Student: The target is sex-regulated protein janus-A from Tenebrionidae: MSVIPQVADADIDPNGVFKYILIKLTCPNSDGKIEEKNIVRGYASCPYHSDINDKVTEELQNLKSAKTIRDWRTKVLGGGRINHDSEAKNIKVYGYSQGYGKADHEITVEILKKKYCDYNITWSDEGY

The starting nanobody, numbered sequentially along its chain, is: EVQLVESGGGVVQPGGSLRLSCAASGFTFSTNNMYWYRQAAGIERELIASIYDDGDTDYVDSVKGRFTISRDNSENTMYLQMNSLRAEDTGLYYCASVIFYETPGRLRSEFYWGQGTLVTVSS

Here is the predicted structure of the unmutated complex.
């Protein structure tokens, strides 16, 4: 049974400027195949990029405890910042993580466009 | 080279017990999750039991309470204790693991399989 759809592609705070990370999620499944996708996570409550990864680990452990998923491995592909204005329906993705490096923001934007399909979503390689 | 070698299969009467072993080499056993799959004739392989690097375990309903997965990290060996065997437990039993290969900015993974050990439960 596929388990990848049970993990959200994107989960970010609805407003503000906050750090984010881009993560490759890998889940072996019951058919003996490997399922993988990139996911986006970002929260104002996380002062460091590593705090976001801790929160994602807790999310995945909760899904395992609830038997929604069985096994996973994550790799942080990089980080940055998101400026999210839900009233204006604008998202800007930029910056980098000191510890994880710069995420490929174009990948992040493509993921966000699927969830925020009525938004103006842009990215920049500049900024912190 | 990653190798997984199952042993301990055989013929047993219904209600009987068998203990399977999987000897592993070519990767860091203690940090990798390990799995038992089985394949009955005409059916695709199915996952039946998992043991994680932290020692946590998981089972499909059809074997829960009857089968016990365990591991010995000092011997690089995984086990499956099978009790209260039924005819429907007949099949080829595979040990498996997923090995992750990390480089900066990349994660690649691959399933590895043993050749299988045959379990026959005959009435």
């Amino acid at each position: 049974m596929s388990v990848i759809p049970q993990v959200a592609d994107a989960d970010i705070d609805p407003n503000g400027v906050f750090k984010y990370i881009l993560i490759k999620l890998t889940c072996p499944n019951s058919d003996g195949k490997i399922e993988e996708k990139n996911i986006v996570r970002g929260y104002a409550s996380c002062p460091y990029h590593s705090d976001i990864n801790d929160k994602v680990t807790e999310e995945l452990q909760n899904l395992k405890s609830a038997k929604t998923i069985r096994d996973w491995r994550t790799k942080v592909l990089g980080g940055g910042r998101i400026n999210h204005d839900s009233e204006a329906k604008n998202i800007k993705v930029y910056g980098y993580s000191q510890g994880y490096g710069k995420a490929d923001h174009e990948i992040t934007v493509e993921i966000l466009k699927k969830k925020y399909c009525d938004y103006n979503i842009t990215w920049s390689d500049e900024g912190y | 080279e990653v190798q997984l070698v199952e042993s301990g299969g055989g013929v047993v009467q219904p209600g009987g017990s068998l203990r399977l072993s999987c000897a592993a080499s070519g990767f860091t056993f203690s940090t990798n999750n390990m799995y038992w799959y089985r394949q009955a004739a005409g059916i695709e392989r199915e996952l039946i039991a998992s043991i994680y690097d932290d020692g946590d375990t998981d089972y499909v309903d059809s074997v829960k309470g009857r089968f016990t997965i365990s591991r010995d990290n000092s011997e690089n060996t995984m086990y499956l204790q099978m009790n209260s065997l039924r005819a429907e437990d007949t099949g080829l039993y595979y040990c498996a693991s997923v090995i992750f290969y990390e480089t900066p900015g990349r994660l690649r993974s691959e399933f590895y399989w043993g050749q299988g050990t045959l379990v026959t439960v005959s009435s």

Tutor: All the structures and outcomes here come from computational predictions of the binding interface, not from measurements.

Student: Is binding to the target preserved in the F100R mutant?

Tutor: No, predicted binding is reduced. F100, in the binder's CDR3 loop, rests against target T26 and R73, whereas the arginine mutant has no reliable bound structure. Trading an aromatic ring for a positive charge beside R73 probably costs packing and adds repulsion.

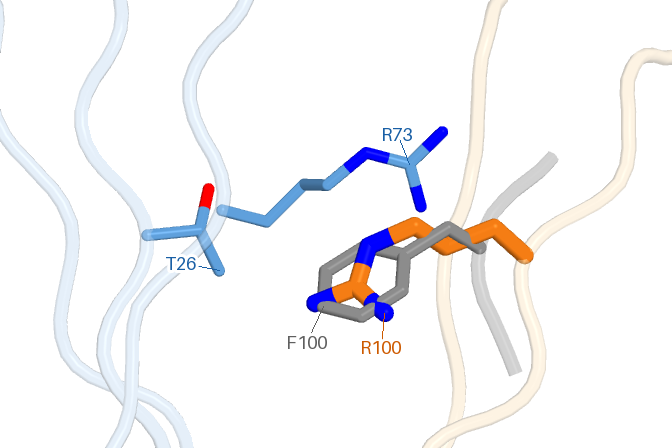
F100R laid onto the earlier design's pose, with the old side chain gray, the new one orange and target T26 and R73 blue. In every panel, a dashed line is a polar contact in that particular model; the text counts only contacts that most of the models share.

Student: Would you expect E110L to destabilise the complex?

Tutor: Yes, it is predicted to be less stable. E110 in CDR3 only grazes target I34, and the leucine mutant cannot be placed with confidence, so the contacts leave this loss unexplained.

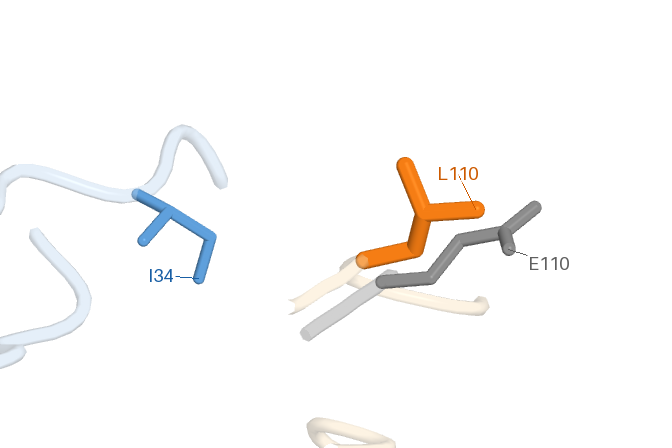
E110L beside target I34.

Student: Is binding gained or reduced with F100W?

Tutor: Gained, in the prediction, so W100 is carried forward. Tryptophan keeps the contacts with target T26 and R73 and also reaches P28, while a few polar contacts shift elsewhere. Its larger ring system probably covers this patch more fully.

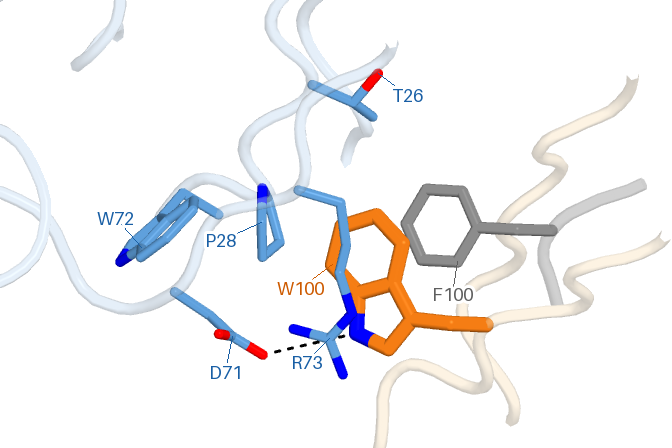
F100W among target T26, P28, D71, W72 and R73.

Student: Does the D53Q mutant retain less affinity than the best design so far?

Tutor: Yes, its predicted affinity is lower. D53 in CDR2 brushes target K64, while glutamine finds no lasting contact. Losing a negative charge near that lysine may be the cost, although several other polar contacts rearrange too.

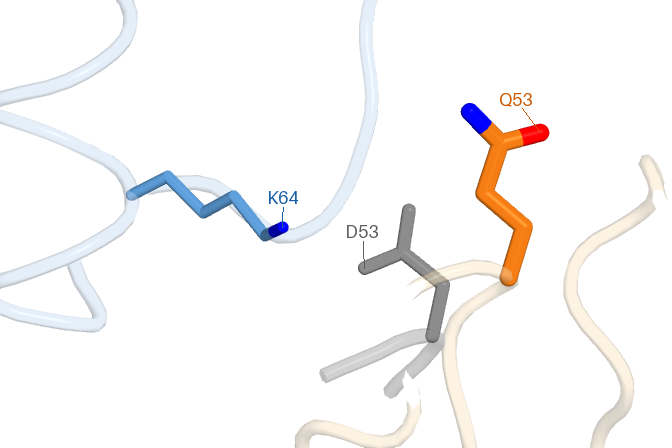
D53Q near target K64.

Student: I need a binder at least as good as the best design so far. Does Y35N clear that bar?

Tutor: No, it is predicted to fall far short. Y35 in CDR1 has only light contact with target R70 and D71, yet with asparagine no dependable binding arrangement emerges. Those contacts hardly explain so large a loss; the ring may help shape the binder's own surface.

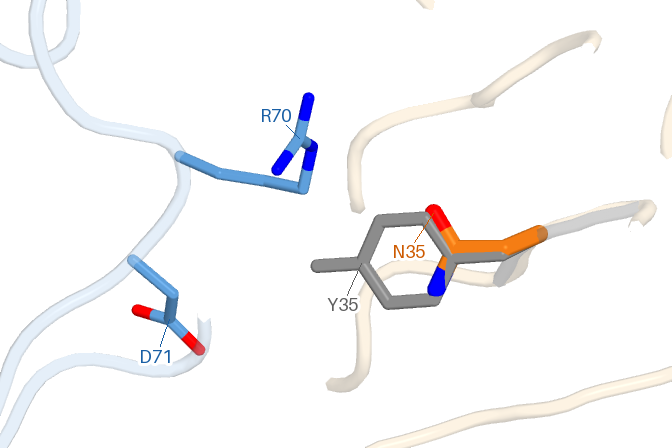
Y35N laid onto the earlier design's pose, with target R70 and D71.

Student: Before I put R106W on the order sheet, does it hurt binding?

Tutor: No, it is predicted to help, and W106 joins W100 in the best design so far. R106 in CDR3 has no stable partner on the target, and tryptophan only skims K75. Removing a positive charge near that lysine may matter more than the small new contact.

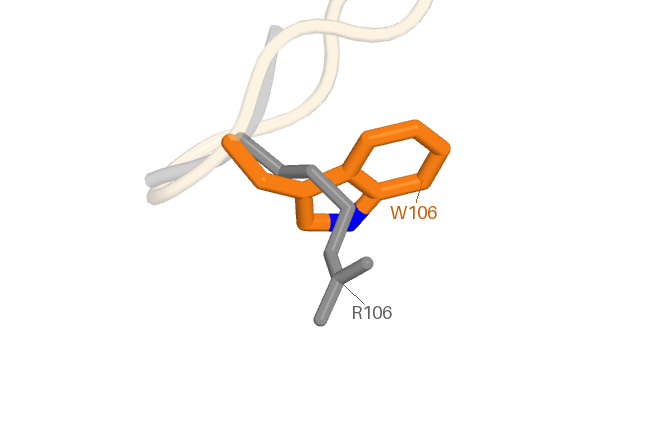
R106W, with no target residue close enough to be drawn.

Student: Is binding preserved with Y35W?

Tutor: No, modelled binding is reduced. Tryptophan leans on target R70, which tyrosine scarcely reaches, and binder L107 gains a backbone hydrogen bond to target K24. Added contacts don't account for a loss, but since asparagine also fares worse, tyrosine's particular size and shape may suit this position.

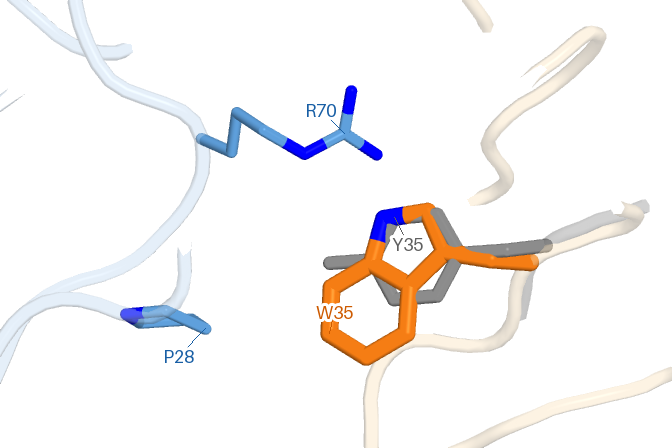
Y35W with target P28 and R70.

Student: Would you expect S109A to destabilise the complex?

Tutor: No, the complex is predicted to be stabilised, so A109 is kept as well. S109 in CDR3 sits at the fringe of target T26 and I34, while alanine settles against I34. A methyl group plausibly suits that nonpolar side chain better than a hydroxyl does. Elsewhere, binder D56 and D61 gain salt bridges to target R70 and K67 respectively, and some packing shifts.

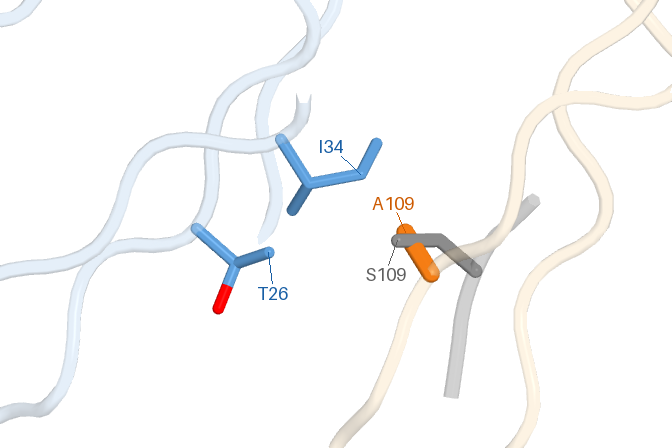
S109A beside target T26 and I34.

Student: Is binding gained or reduced with D56W?

Tutor: Neither; predicted binding is about the same, and D56 stays. This CDR2 aspartate forms a salt bridge with target R70. Tryptophan lies against that arginine instead, and binder D58 also loses its bridge to it. The new packing may roughly repay the lost charge pairing.

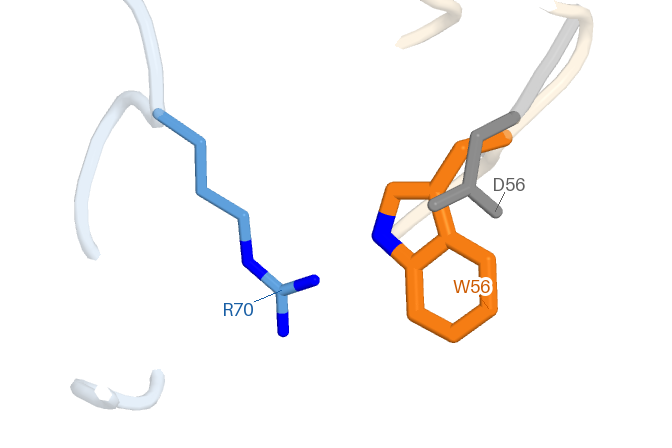
D56W beside target R70.

Student: Does the V98L mutant retain less affinity than the best design so far?

Tutor: Yes, far less is predicted. Either side chain at this CDR3 position meets target P28. With leucine, though, binder framework residues Y37 and L47 lose their packing against target S30, and binder D61 loses its bridge to target K67. The longer side chain may nudge the two surfaces out of register.

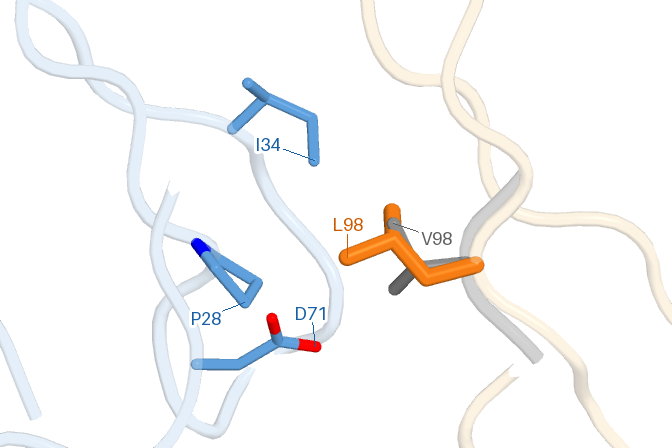
V98L among target P28, I34 and D71.

Student: I need to at least match the best design so far. Does L107D manage that?

Tutor: No, its predicted binding falls short. L107 in CDR3 makes a backbone hydrogen bond to target K24 and lies along R73, T74 and K75. Aspartate keeps only a glancing contact with K75, and binder E102 loses its salt bridge to that lysine. Even among positive charges, this spot seems to need nonpolar bulk.

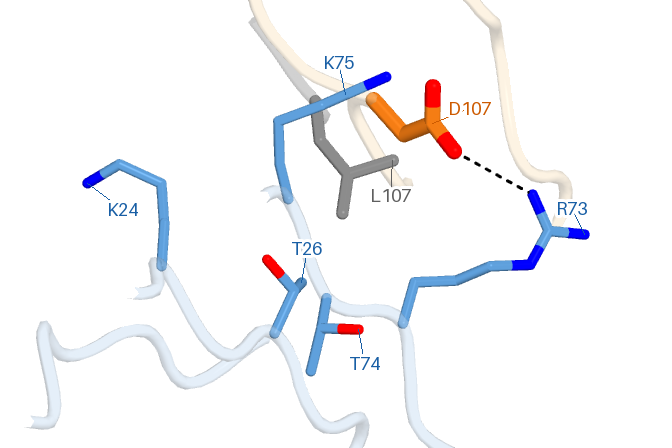
L107D with target K24, T26, R73, T74 and K75.

Student: Before I order P104I, tell me: does it hurt binding?

Tutor: No, it is predicted to be essentially neutral, and P104 remains. Proline and isoleucine at this CDR3 position both hydrogen-bond to target K75 through the backbone, which probably explains why the swap matters little.

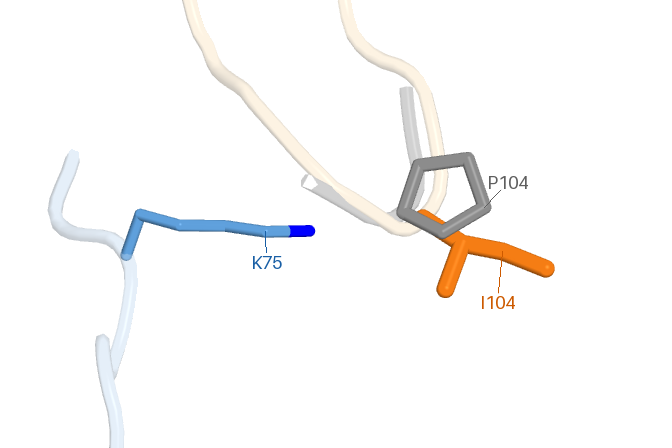
P104I near target K75.

Student: Is binding preserved in the W106Y mutant?

Tutor: Yes, essentially preserved in the prediction, so W106 stays. Tyrosine, like tryptophan, only brushes target K75. That fits the idea that the earlier gain comes from removing arginine, although a benefit common to both rings is also possible.

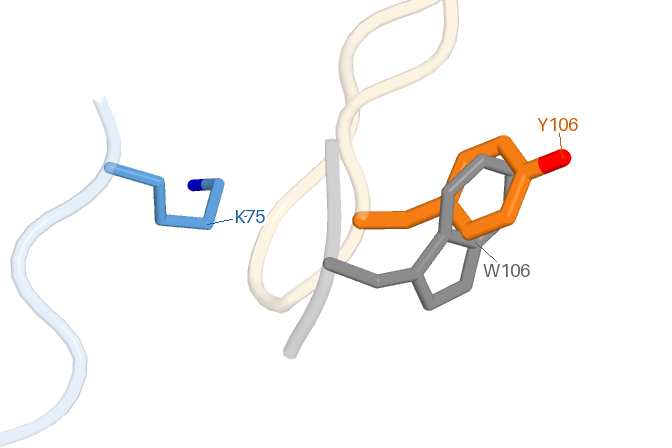
W106Y near target K75.

Student: Would you expect E102D to destabilise the complex?

Tutor: No, computed stability is about the same, and E102 is retained. This CDR3 glutamate pairs with target K75, while aspartate bridges to both R73 and K75. Either acid seems to serve, and the extra salt bridge brings no clear advantage.

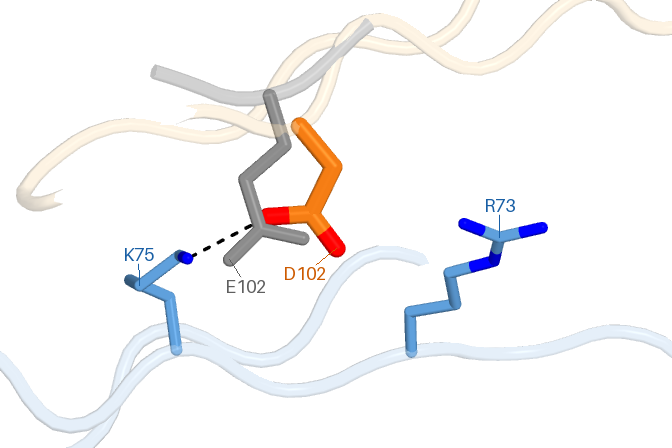
E102D with target R73 and K75.

Student: Is binding gained or reduced with A109V?

Tutor: Reduced, by the prediction. Valine still sits against target I34, but binder Y35 loses its packing with target I69, and binder D61 and E102 lose salt bridges while D56 gains one. The branched side chain may be too bulky here, shifting the binder.

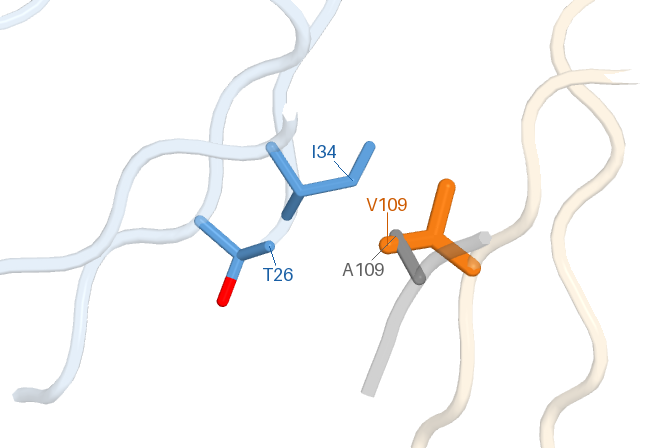
A109V beside target T26 and I34.

Student: Does the F111L mutant retain less affinity than the best design so far?

Tutor: Yes, its expected affinity is far lower. F111 in CDR3 nestles among target P28, G32, K33, I34 and I69, and leucine keeps only G32. The broad ring apparently spans a surface that leucine cannot cover.

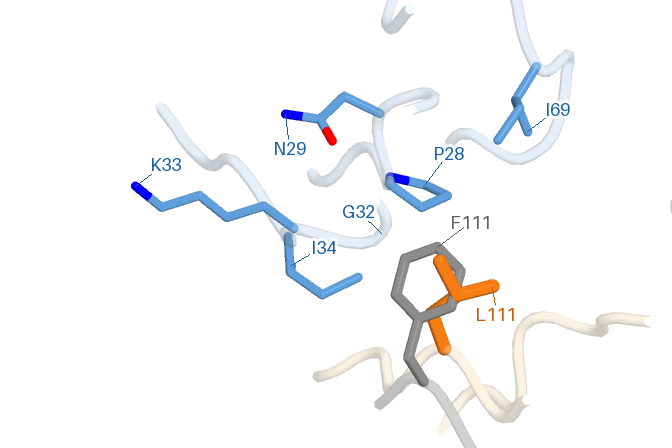
F111L among target P28, N29, G32, K33, I34 and I69.

Student: Which design comes out best overall?

Tutor: The F100W/R106W/S109A mutant is predicted to bind far better than the start, with moderate confidence in its modelled interface. Its sequence is: EVQLVESGGGVVQPGGSLRLSCAASGFTFSTNNMYWYRQAAGIERELIASIYDDGDTDYVDSVKGRFTISRDNSENTMYLQMNSLRAEDTGLYYCASVIWYETPGWLRAEFYWGQGTLVTVSS

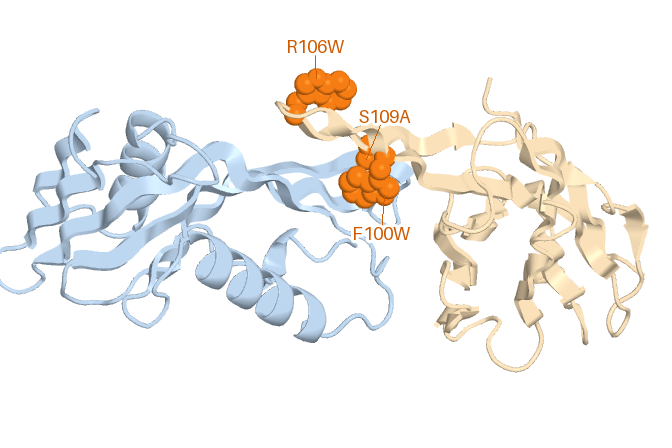
The whole final complex, with the target pale blue, the binder pale orange and the F100W/R106W/S109A side chains as orange spheres.

Student: So what does this target want from a binder?

Tutor: The predictions favor closely fitted nonpolar packing from CDR3. That means tryptophan at 100 over target T26, P28 and R73, phenylalanine at 111 across target P28, I34 and I69, and leucine at 107 along target R73 to K75. Smaller side chains suit the apparently tight spots, with valine at 98 and alanine at 109.

Around that core, they favor keeping binder Y35, D53 and E110, with tryptophan or tyrosine at 106. Either acid works at 102, while 56 tolerates tryptophan and 104 isoleucine. They argue against arginine at 100 or 106 near the target's positive residues, extra bulk at 35, 98 or 109, aspartate at 107, and giving up the rings at 35 or 111.